How does an antibody grip a small helical protein whose surface sets greasy side chains among charged ones? It has to cover the nonpolar patches without stranding a charge away from water or a partner. The target here is an HTH cro/C1-type domain-containing protein from Bifidobacterium. Every structure and binding effect described is a computed prediction, and however plausible, none has been measured.

Target sequence: MTNKQSMADRWIGATVSRLLKEDGYKYSDMARRMRMPYSTFSAKRHGRSPFSFPEIYAICLITGRDPAEFVPPKSHLRLLPKHPGK

Starting antibody, the first reference: VH: QVQLVQSGAEVKETGESLNISCKVSGNKPNLGVISWVRQMPGNGLEWMGRIIALEGEINYRPSFQGHVTISADKSTSTAYLQWRSLKASDTAMYYCARHIVIMGSGYPSILGLEIWGQGTMVTVSS VL: EIVMTQSPLTLPVTPGAPASISCRSSQSLVDSDGDTLLDWYLQKPGQSPQLLIYLASNRASGVPDRFSGSGSGTDFTLKISRVEAEDVGVYYCMQSLEGLDFGQGTRLEIK

Structure prediction before any mutation:
């Protein structure tokens, strides 16, 4: 039904990717600071696995970015059906 | 790529106030975590305090608490070190420096000083 | 406050020879994650300090591999395998476990 990659995770990964580029951080350097294999960091940046909140907060401390910039818009959140069994 | 650019040298008299600045420049002007370090003439390095701009948290070495004020302006990506009343013993070189931050076990850790400003020489005569 | 004690305070070295600087802390620098929060810095004449080593043994970006750090707990060593003229300056160890405390510095001189 849904793939293994959520719309929210893809949006967050894309946001990390964009903001690091704007801020002049190499992805390899950020992976090292995150204590994360480069392939794992790449998977998270592309939304194949989620960033945890502590990971996002660490990125905020490193970059000075506000955590609110990583909150996905409502259009990227899946909603559960309102009426079970209908 | 990120640089810390400090305000220029100061020559002051005992009792005067002073505010020196440390501006983050380069691609992105995010402050991060900034410390101030004093080096008195002919002496070693002495940590004065730190500001975590994201959290608004300030930590002072106890001997400097109440003597100096550390602050930041996020809109200009500038950290400040301020004296209300200078003493002759405040004659020194003052550095700002940006901390390394890495991921610890479940939470980020603030480590040592990766990027240093060029220093601001402050001379206080009586 | 953690007292950081360096030795020697002055280190004259023949060019090309190895050098070793010792740093001792008044308490363990191992944090709850098992990381050792000990840095080494070099301040060349007339310059700002620069980071050489962090987490006791990790070289900072751009630092030549002739610099190495070792030690754990309270006893730490910075080694320079082959001293060059540009290595002249004052070396500081620093702890970042509780606040920051620097050692008193070791002046490396070419003789």

Numbering runs sequentially along each chain. Antibody residues are labelled heavy or light, and unlabelled residues belong to the target.

What do heavy K28R, I102P, M103P and E114Y do together? Heavy Lys28 grazes the target. In CDR-H3, heavy Ile102 lies against Arg33 and Arg35, heavy Met103 contacts Met34, Pro54 and Glu55 and hydrogen-bonds backbone to backbone with Arg33, and heavy Glu114 pairs with Arg33.

Result: The mutant ranks far worse, with no reliable pose. Consecutive prolines, which lack backbone NH groups, may distort the loop, and tyrosine cannot form the salt bridge.

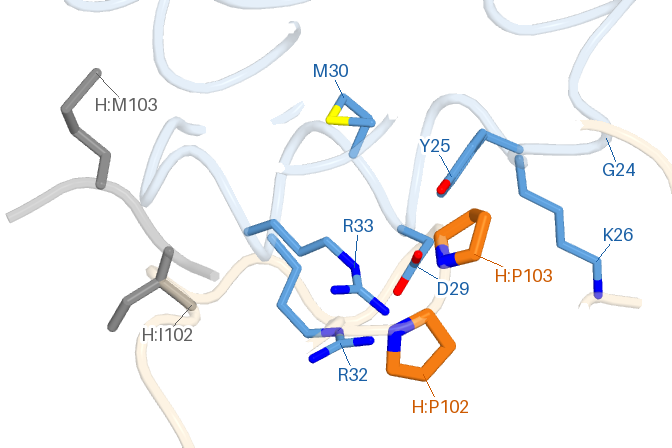
Heavy M103P and I102P are overlaid on the starting pose near Arg32 and Arg33, with old side chains gray, new ones orange and target residues blue. In every panel, a dashed line is a polar contact in that particular model; a bond that most other predictions lack is treated as absent in the text.

How about heavy N30R, E55D and V101I? Heavy Asn30 hydrogen-bonds to Asp23, heavy Glu55 hydrogen-bonds to Tyr57, and heavy Val101 touches Ile62.

Result: Predicted binding is essentially unchanged. Heavy Arg30 forms a salt bridge with Asp23 but approaches the positive Arg65, heavy Ile101 adds Leu61, and the shorter heavy Asp55 hardly reaches Tyr57. Gains and losses may cancel.

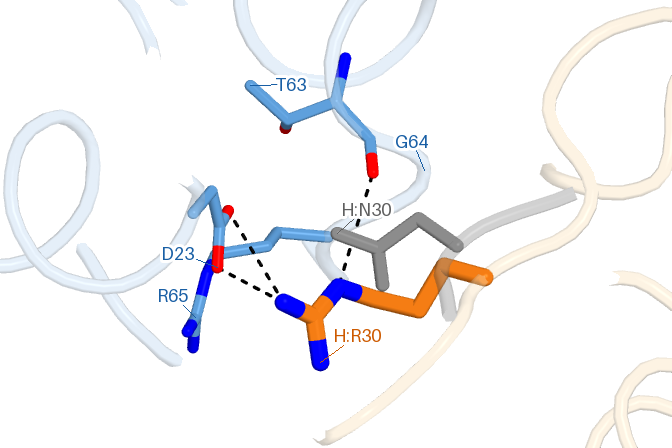
Heavy N30R is shown with Asp23, Thr63, Gly64 and Arg65.

What follows from heavy V101F and G106F? Heavy Val101 rests on Ile62, while heavy Gly106 skims Pro54.

Result: The modelled interface deteriorates. Heavy Phe101 contacts Leu61 and Ile62, and heavy Phe106 only brushes Pro54. The contacts do not explain the decline.

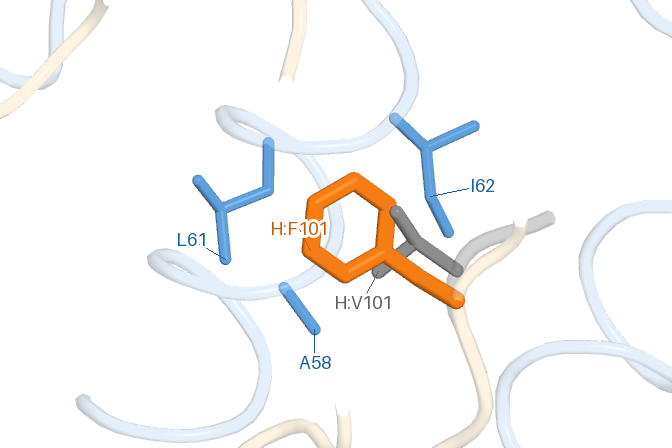
Heavy V101F is shown with Ala58, Leu61 and Ile62.

What if heavy E55F accompanies P108S? Heavy Glu55 hydrogen-bonds to Tyr57, and heavy Pro108 covers Tyr57, Ala58 and Leu61.

Result: Predicted affinity falls. Heavy Phe55 lies against Tyr57 and Leu61 without the hydrogen bond, and heavy Ser108 scarcely meets the helix. These losses probably outweigh a new salt bridge from heavy Lys74 to Asp66.

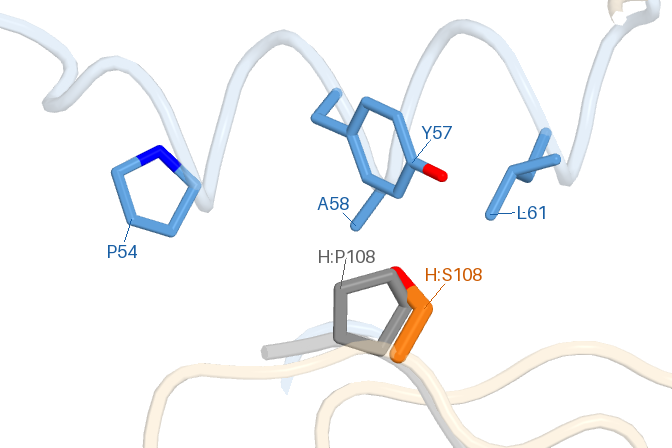
Heavy P108S is shown with Pro54, Tyr57, Ala58 and Leu61.

How do heavy V33A and I102V fare? Heavy Val33, in CDR-H1, has no lasting target contact, and heavy Ile102 leans on Arg33 and Arg35.

Result: This mutant ranks far better and becomes the reference. Heavy Val102 keeps both arginine contacts, heavy Ala33 stays clear of the target, and heavy Asn30 gains a hydrogen bond to the Ile62 backbone. The loops may settle differently, but the contacts hardly explain so large a gain.

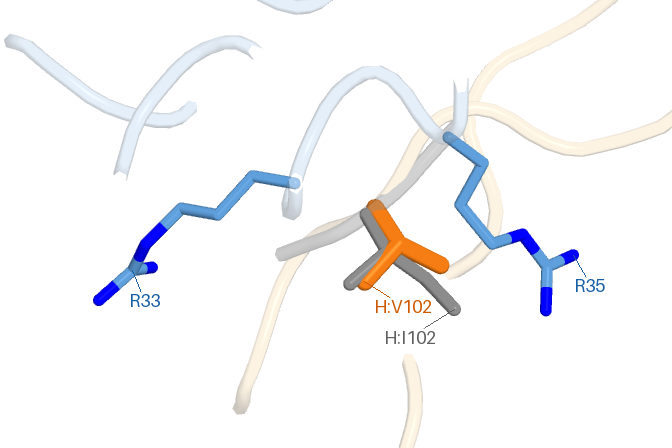
Heavy I102V is shown with Arg33 and Arg35.

What about heavy N30R with Y107E and S109L? Heavy Asn30 binds the Ile62 backbone and touches Thr63 and Gly64, heavy Tyr107 grazes Pro54 and Tyr57, and heavy Ser109 has no steady partner.

Result: Predicted binding is improved, and all three substitutions carry forward. Heavy Arg30 pairs with Asp23 and hydrogen-bonds to the Thr63 backbone, despite nearby Arg65. Heavy Asn27 and heavy Arg98 gain bonds to the target backbone, while heavy Glu107 and heavy Leu109 make only glancing contact. The added polar bonds may help, although N30R brought no net gain in its earlier combination.

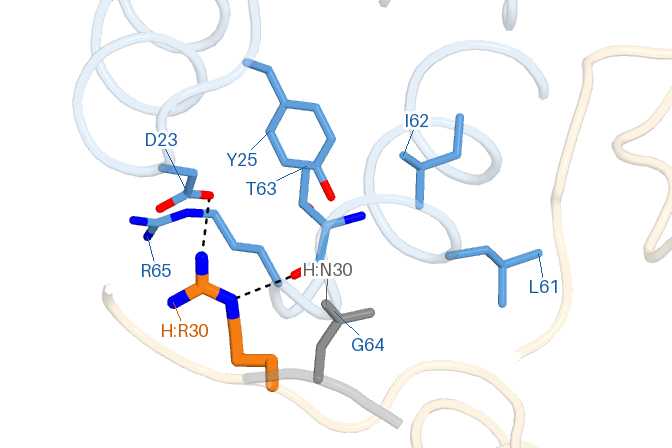
Heavy N30R is shown with Asp23, Ile62, Thr63, Gly64 and Arg65.

What comes of heavy K28N, L54I, V102Y and M103W? Heavy Lys28 pairs with Glu22, and heavy Leu54, in CDR-H2, nestles among Tyr57, Cys60, Leu61 and Pro67. Heavy Val102 and heavy Met103 lie along Arg33 to Arg35.

Result: By the model, the mutant is far less likely to bind. Heavy Ile54 contacts only Cys60 and Gly64. Heavy Tyr102 bonds to Arg32 but leaves Arg35, as does heavy Trp103, and heavy Arg30 trades Asp23 for Glu69. The bulky rings may shift the whole fit.

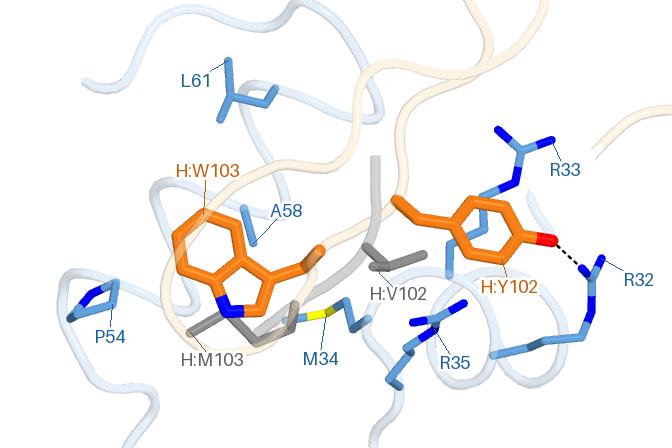
Heavy M103W and V102Y are shown with Arg32, Arg33, Met34, Arg35 and Pro54.

Where do heavy G106L, E107Y and P108V with light D35G lead? Heavy Gly106 and heavy Glu107 skim Pro54, heavy Pro108 covers Tyr57, Ala58 and Leu61, and light Asp35, in CDR-L1, pairs with Arg35.

Result: Predicted affinity falls sharply. Heavy Val108 misses Tyr57, and the other new residues have no steady contact. Losing both the salt bridge and the proline's fit is a likely cause.

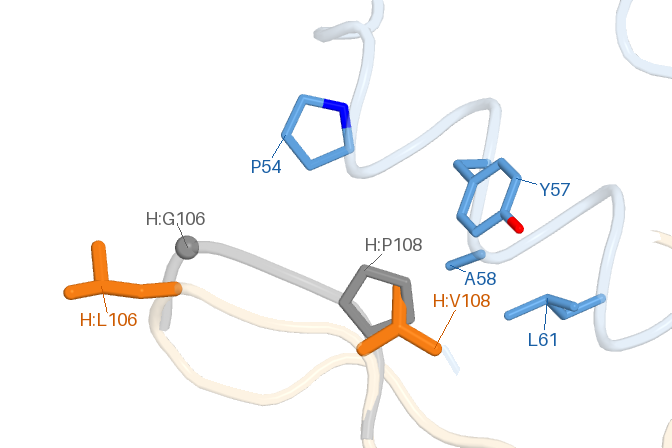
Heavy P108V and G106L are shown with Pro54, Tyr57, Ala58 and Leu61.

What is the effect of heavy G106T with light N58K? Heavy Gly106 just reaches Pro54, and light Asn58 lies off the interface.

Result: The mutant ranks about level with the reference, which stays. Heavy Thr106 still grazes Pro54 and light Lys58 finds no partner, consistent with peripheral positions.

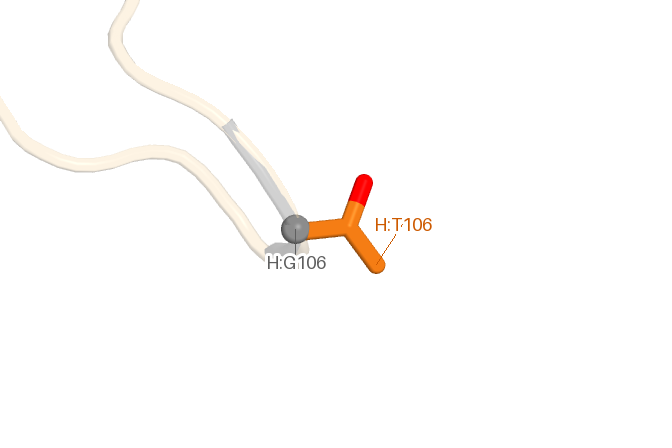
Heavy G106T is shown, with no target residue near enough to draw.

And heavy G106P with L109F? Heavy Gly106 brushes Pro54, and heavy Leu109 brushes Arg35.

Result: The modelled interface deteriorates badly. Heavy Pro106 still brushes Pro54, but heavy Phe109 leaves Arg35. Farther away, heavy Arg30 loses its Thr63 hydrogen bond and heavy Leu54 loses Pro67. A reshaped CDR-H3 may tilt the antibody.

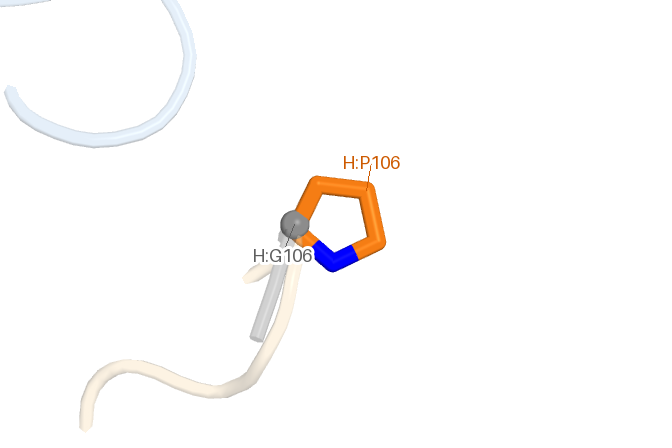
Heavy G106P is shown, with no target residue within drawing range.

What happens with heavy M103D and light D35Y? Heavy Met103 lies against Met34, Pro54 and Glu55, its backbone bonding to Arg33 and Arg35. Light Asp35 pairs with Arg35.

Result: Predicted binding is greatly reduced, and no dependable pose emerges. Aspartate would put a negative charge in a largely nonpolar niche beside Glu55, while tyrosine would deprive Arg35 of its countercharge.

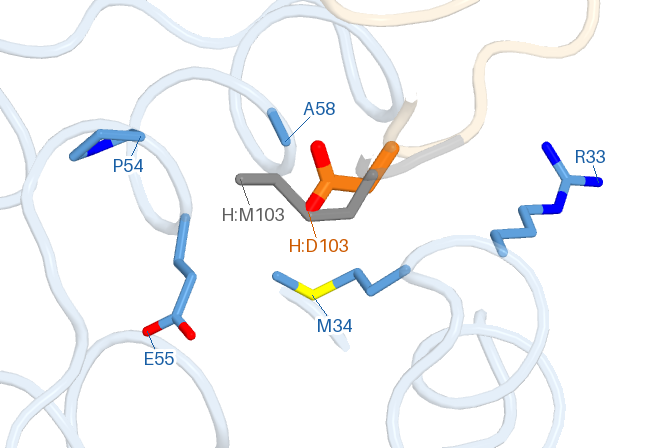
Heavy M103D is shown with Arg33, Met34, Pro54, Glu55 and Ala58.

How do heavy P29S, A33I and G106T combine with light D31N? Of the old residues, only heavy Gly106 meets the target, faintly, at Pro54.

Result: The mutant ranks better and takes over as the reference. Heavy Ile33 just reaches Leu61, heavy Thr106 still skims Pro54, and heavy Ser29 and light Asn31 have no steady contacts. Heavy Lys28 loses its Glu22 salt bridge but escapes repulsion from Arg65. The contacts give no clear reason for the gain.

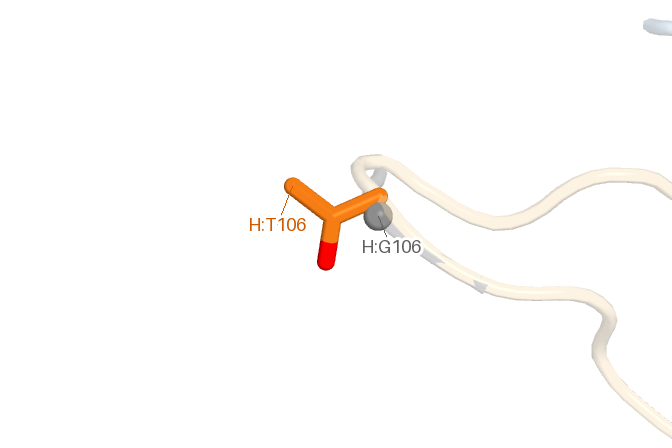
Heavy G106T appears without target residues, as none is close enough.

What do heavy K28R, L54A and V102T bring? Heavy Lys28 grazes Asp23 and Gly24, heavy Leu54 sits among Tyr57, Cys60, Leu61 and Pro67, and heavy Val102 touches Arg33 and Arg35.

Result: Predicted affinity drops. Heavy Arg28 pairs with Asp29, though near Arg33, and heavy Thr102 hydrogen-bonds to Arg35 and the Arg33 backbone. However, heavy Ala54 vacates the nonpolar patch and heavy Met103 loses its Arg33 backbone bond. The new polar contacts apparently cannot compensate.

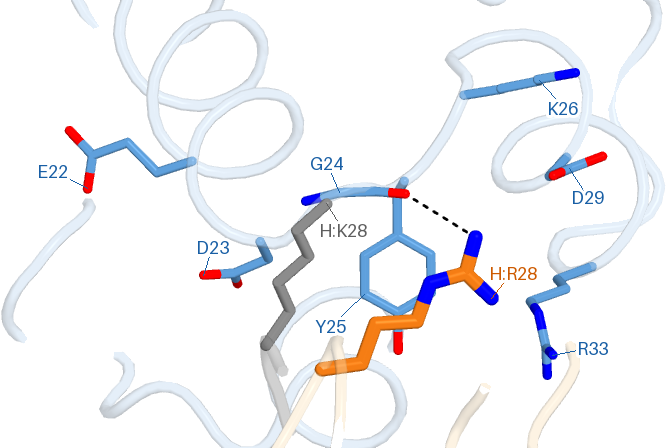
Heavy K28R is shown with Gly24, Tyr25, Asp29 and Arg33.

What about heavy I33Y, L54I and E114G? Heavy Ile33 brushes Leu61, heavy Leu54 spans the patch from Tyr57 to Pro67, and heavy Glu114 pairs with Arg33.

Result: The model finds this mutant less likely to bind. Heavy Ile54 keeps most of the patch but swaps Pro67 for Gly64, while heavy Tyr33 and heavy Gly114 have no steady contact. The lost salt bridge and altered branching may both matter.

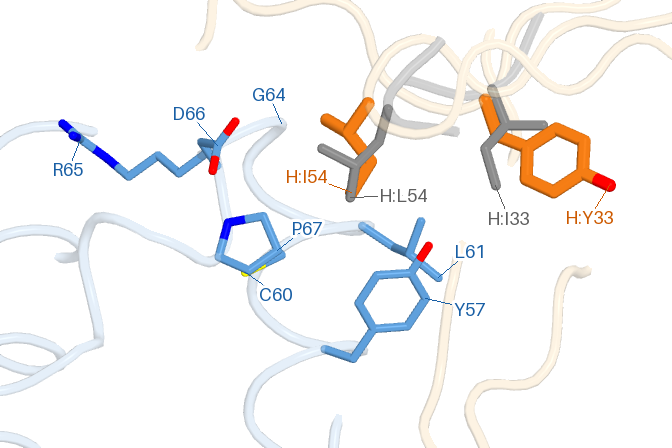
Heavy L54I and I33Y are shown with Tyr57, Cys60, Leu61, Gly64 and Pro67.

How do heavy I33V, I52F and L54G fare with light D35T? Heavy Ile33 and heavy Ile52 graze Leu61, heavy Leu54 covers the adjoining patch, and light Asp35 pairs with Arg35.

Result: It ranks far worse. Heavy Val33 and heavy Phe52 press against Leu61, and heavy Gly54 forms a backbone hydrogen bond with Gly64. That probably cannot replace the leucine side chain and the Arg35 salt bridge, which light Thr35 does not make.

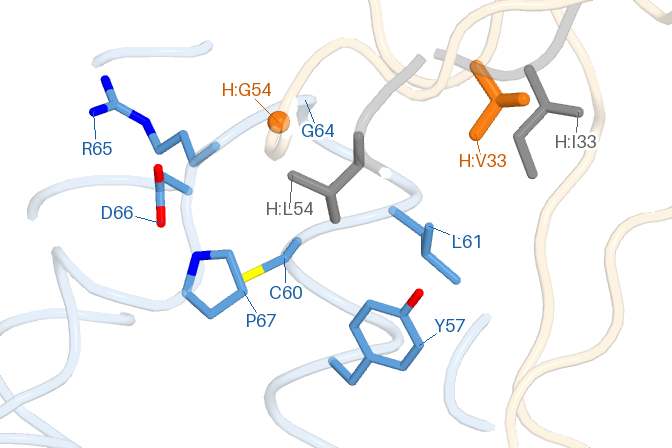
Heavy L54G and I33V are shown with Tyr57, Cys60, Leu61, Gly64 and Pro67.

The best design is therefore the reference carrying heavy P29S, N30R, V33I, I102V, G106T, Y107E and S109L with light D31N. It ranks far better than the start, and its interface is confidently predicted.

Final sequence: VH: QVQLVQSGAEVKETGESLNISCKVSGNKSRLGIISWVRQMPGNGLEWMGRIIALEGEINYRPSFQGHVTISADKSTSTAYLQWRSLKASDTAMYYCARHIVVMGSTEPLILGLEIWGQGTMVTVSS VL: EIVMTQSPLTLPVTPGAPASISCRSSQSLVNSDGDTLLDWYLQKPGQSPQLLIYLASNRASGVPDRFSGSGSGTDFTLKISRVEAEDVGVYYCMQSLEGLDFGQGTRLEIK

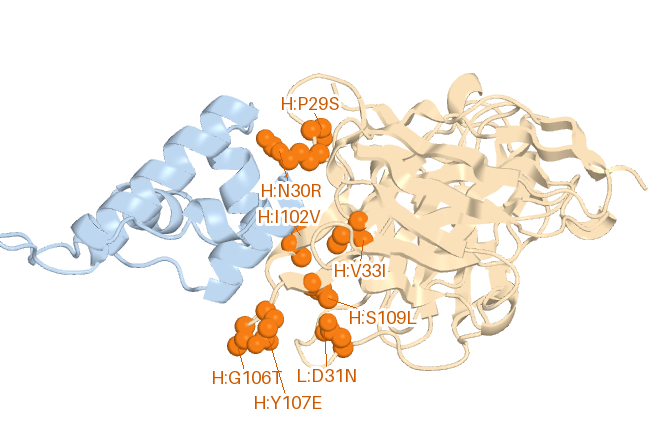
The final complex shows the target in pale blue, the antibody in pale orange and the changed side chains as orange spheres.

What does this target want from a binder? The predictions favor nonpolar cover for the helix running from Pro54 to Ile62: heavy Leu54 against Tyr57, Cys60, Leu61 and nearby Pro67, heavy Pro108 over Ala58, and a modest aliphatic residue at heavy 101. They favor valine at heavy 102 and flexible heavy Met103, which contacts Met34 while its backbone bonds to Arg33. Around this core they favor matched polar partners: heavy Glu114 for Arg33, light Asp35 for Arg35, heavy Arg30 for Asp23 and heavy Glu55 for Tyr57.

Because substitutions always came in groups, each preference is an inference. Still, the predictions argue against replacing heavy Leu54, heavy Met103 or heavy Pro108, removing the acids that face Arg33 and Arg35, or adding prolines or bulky rings to CDR-H3.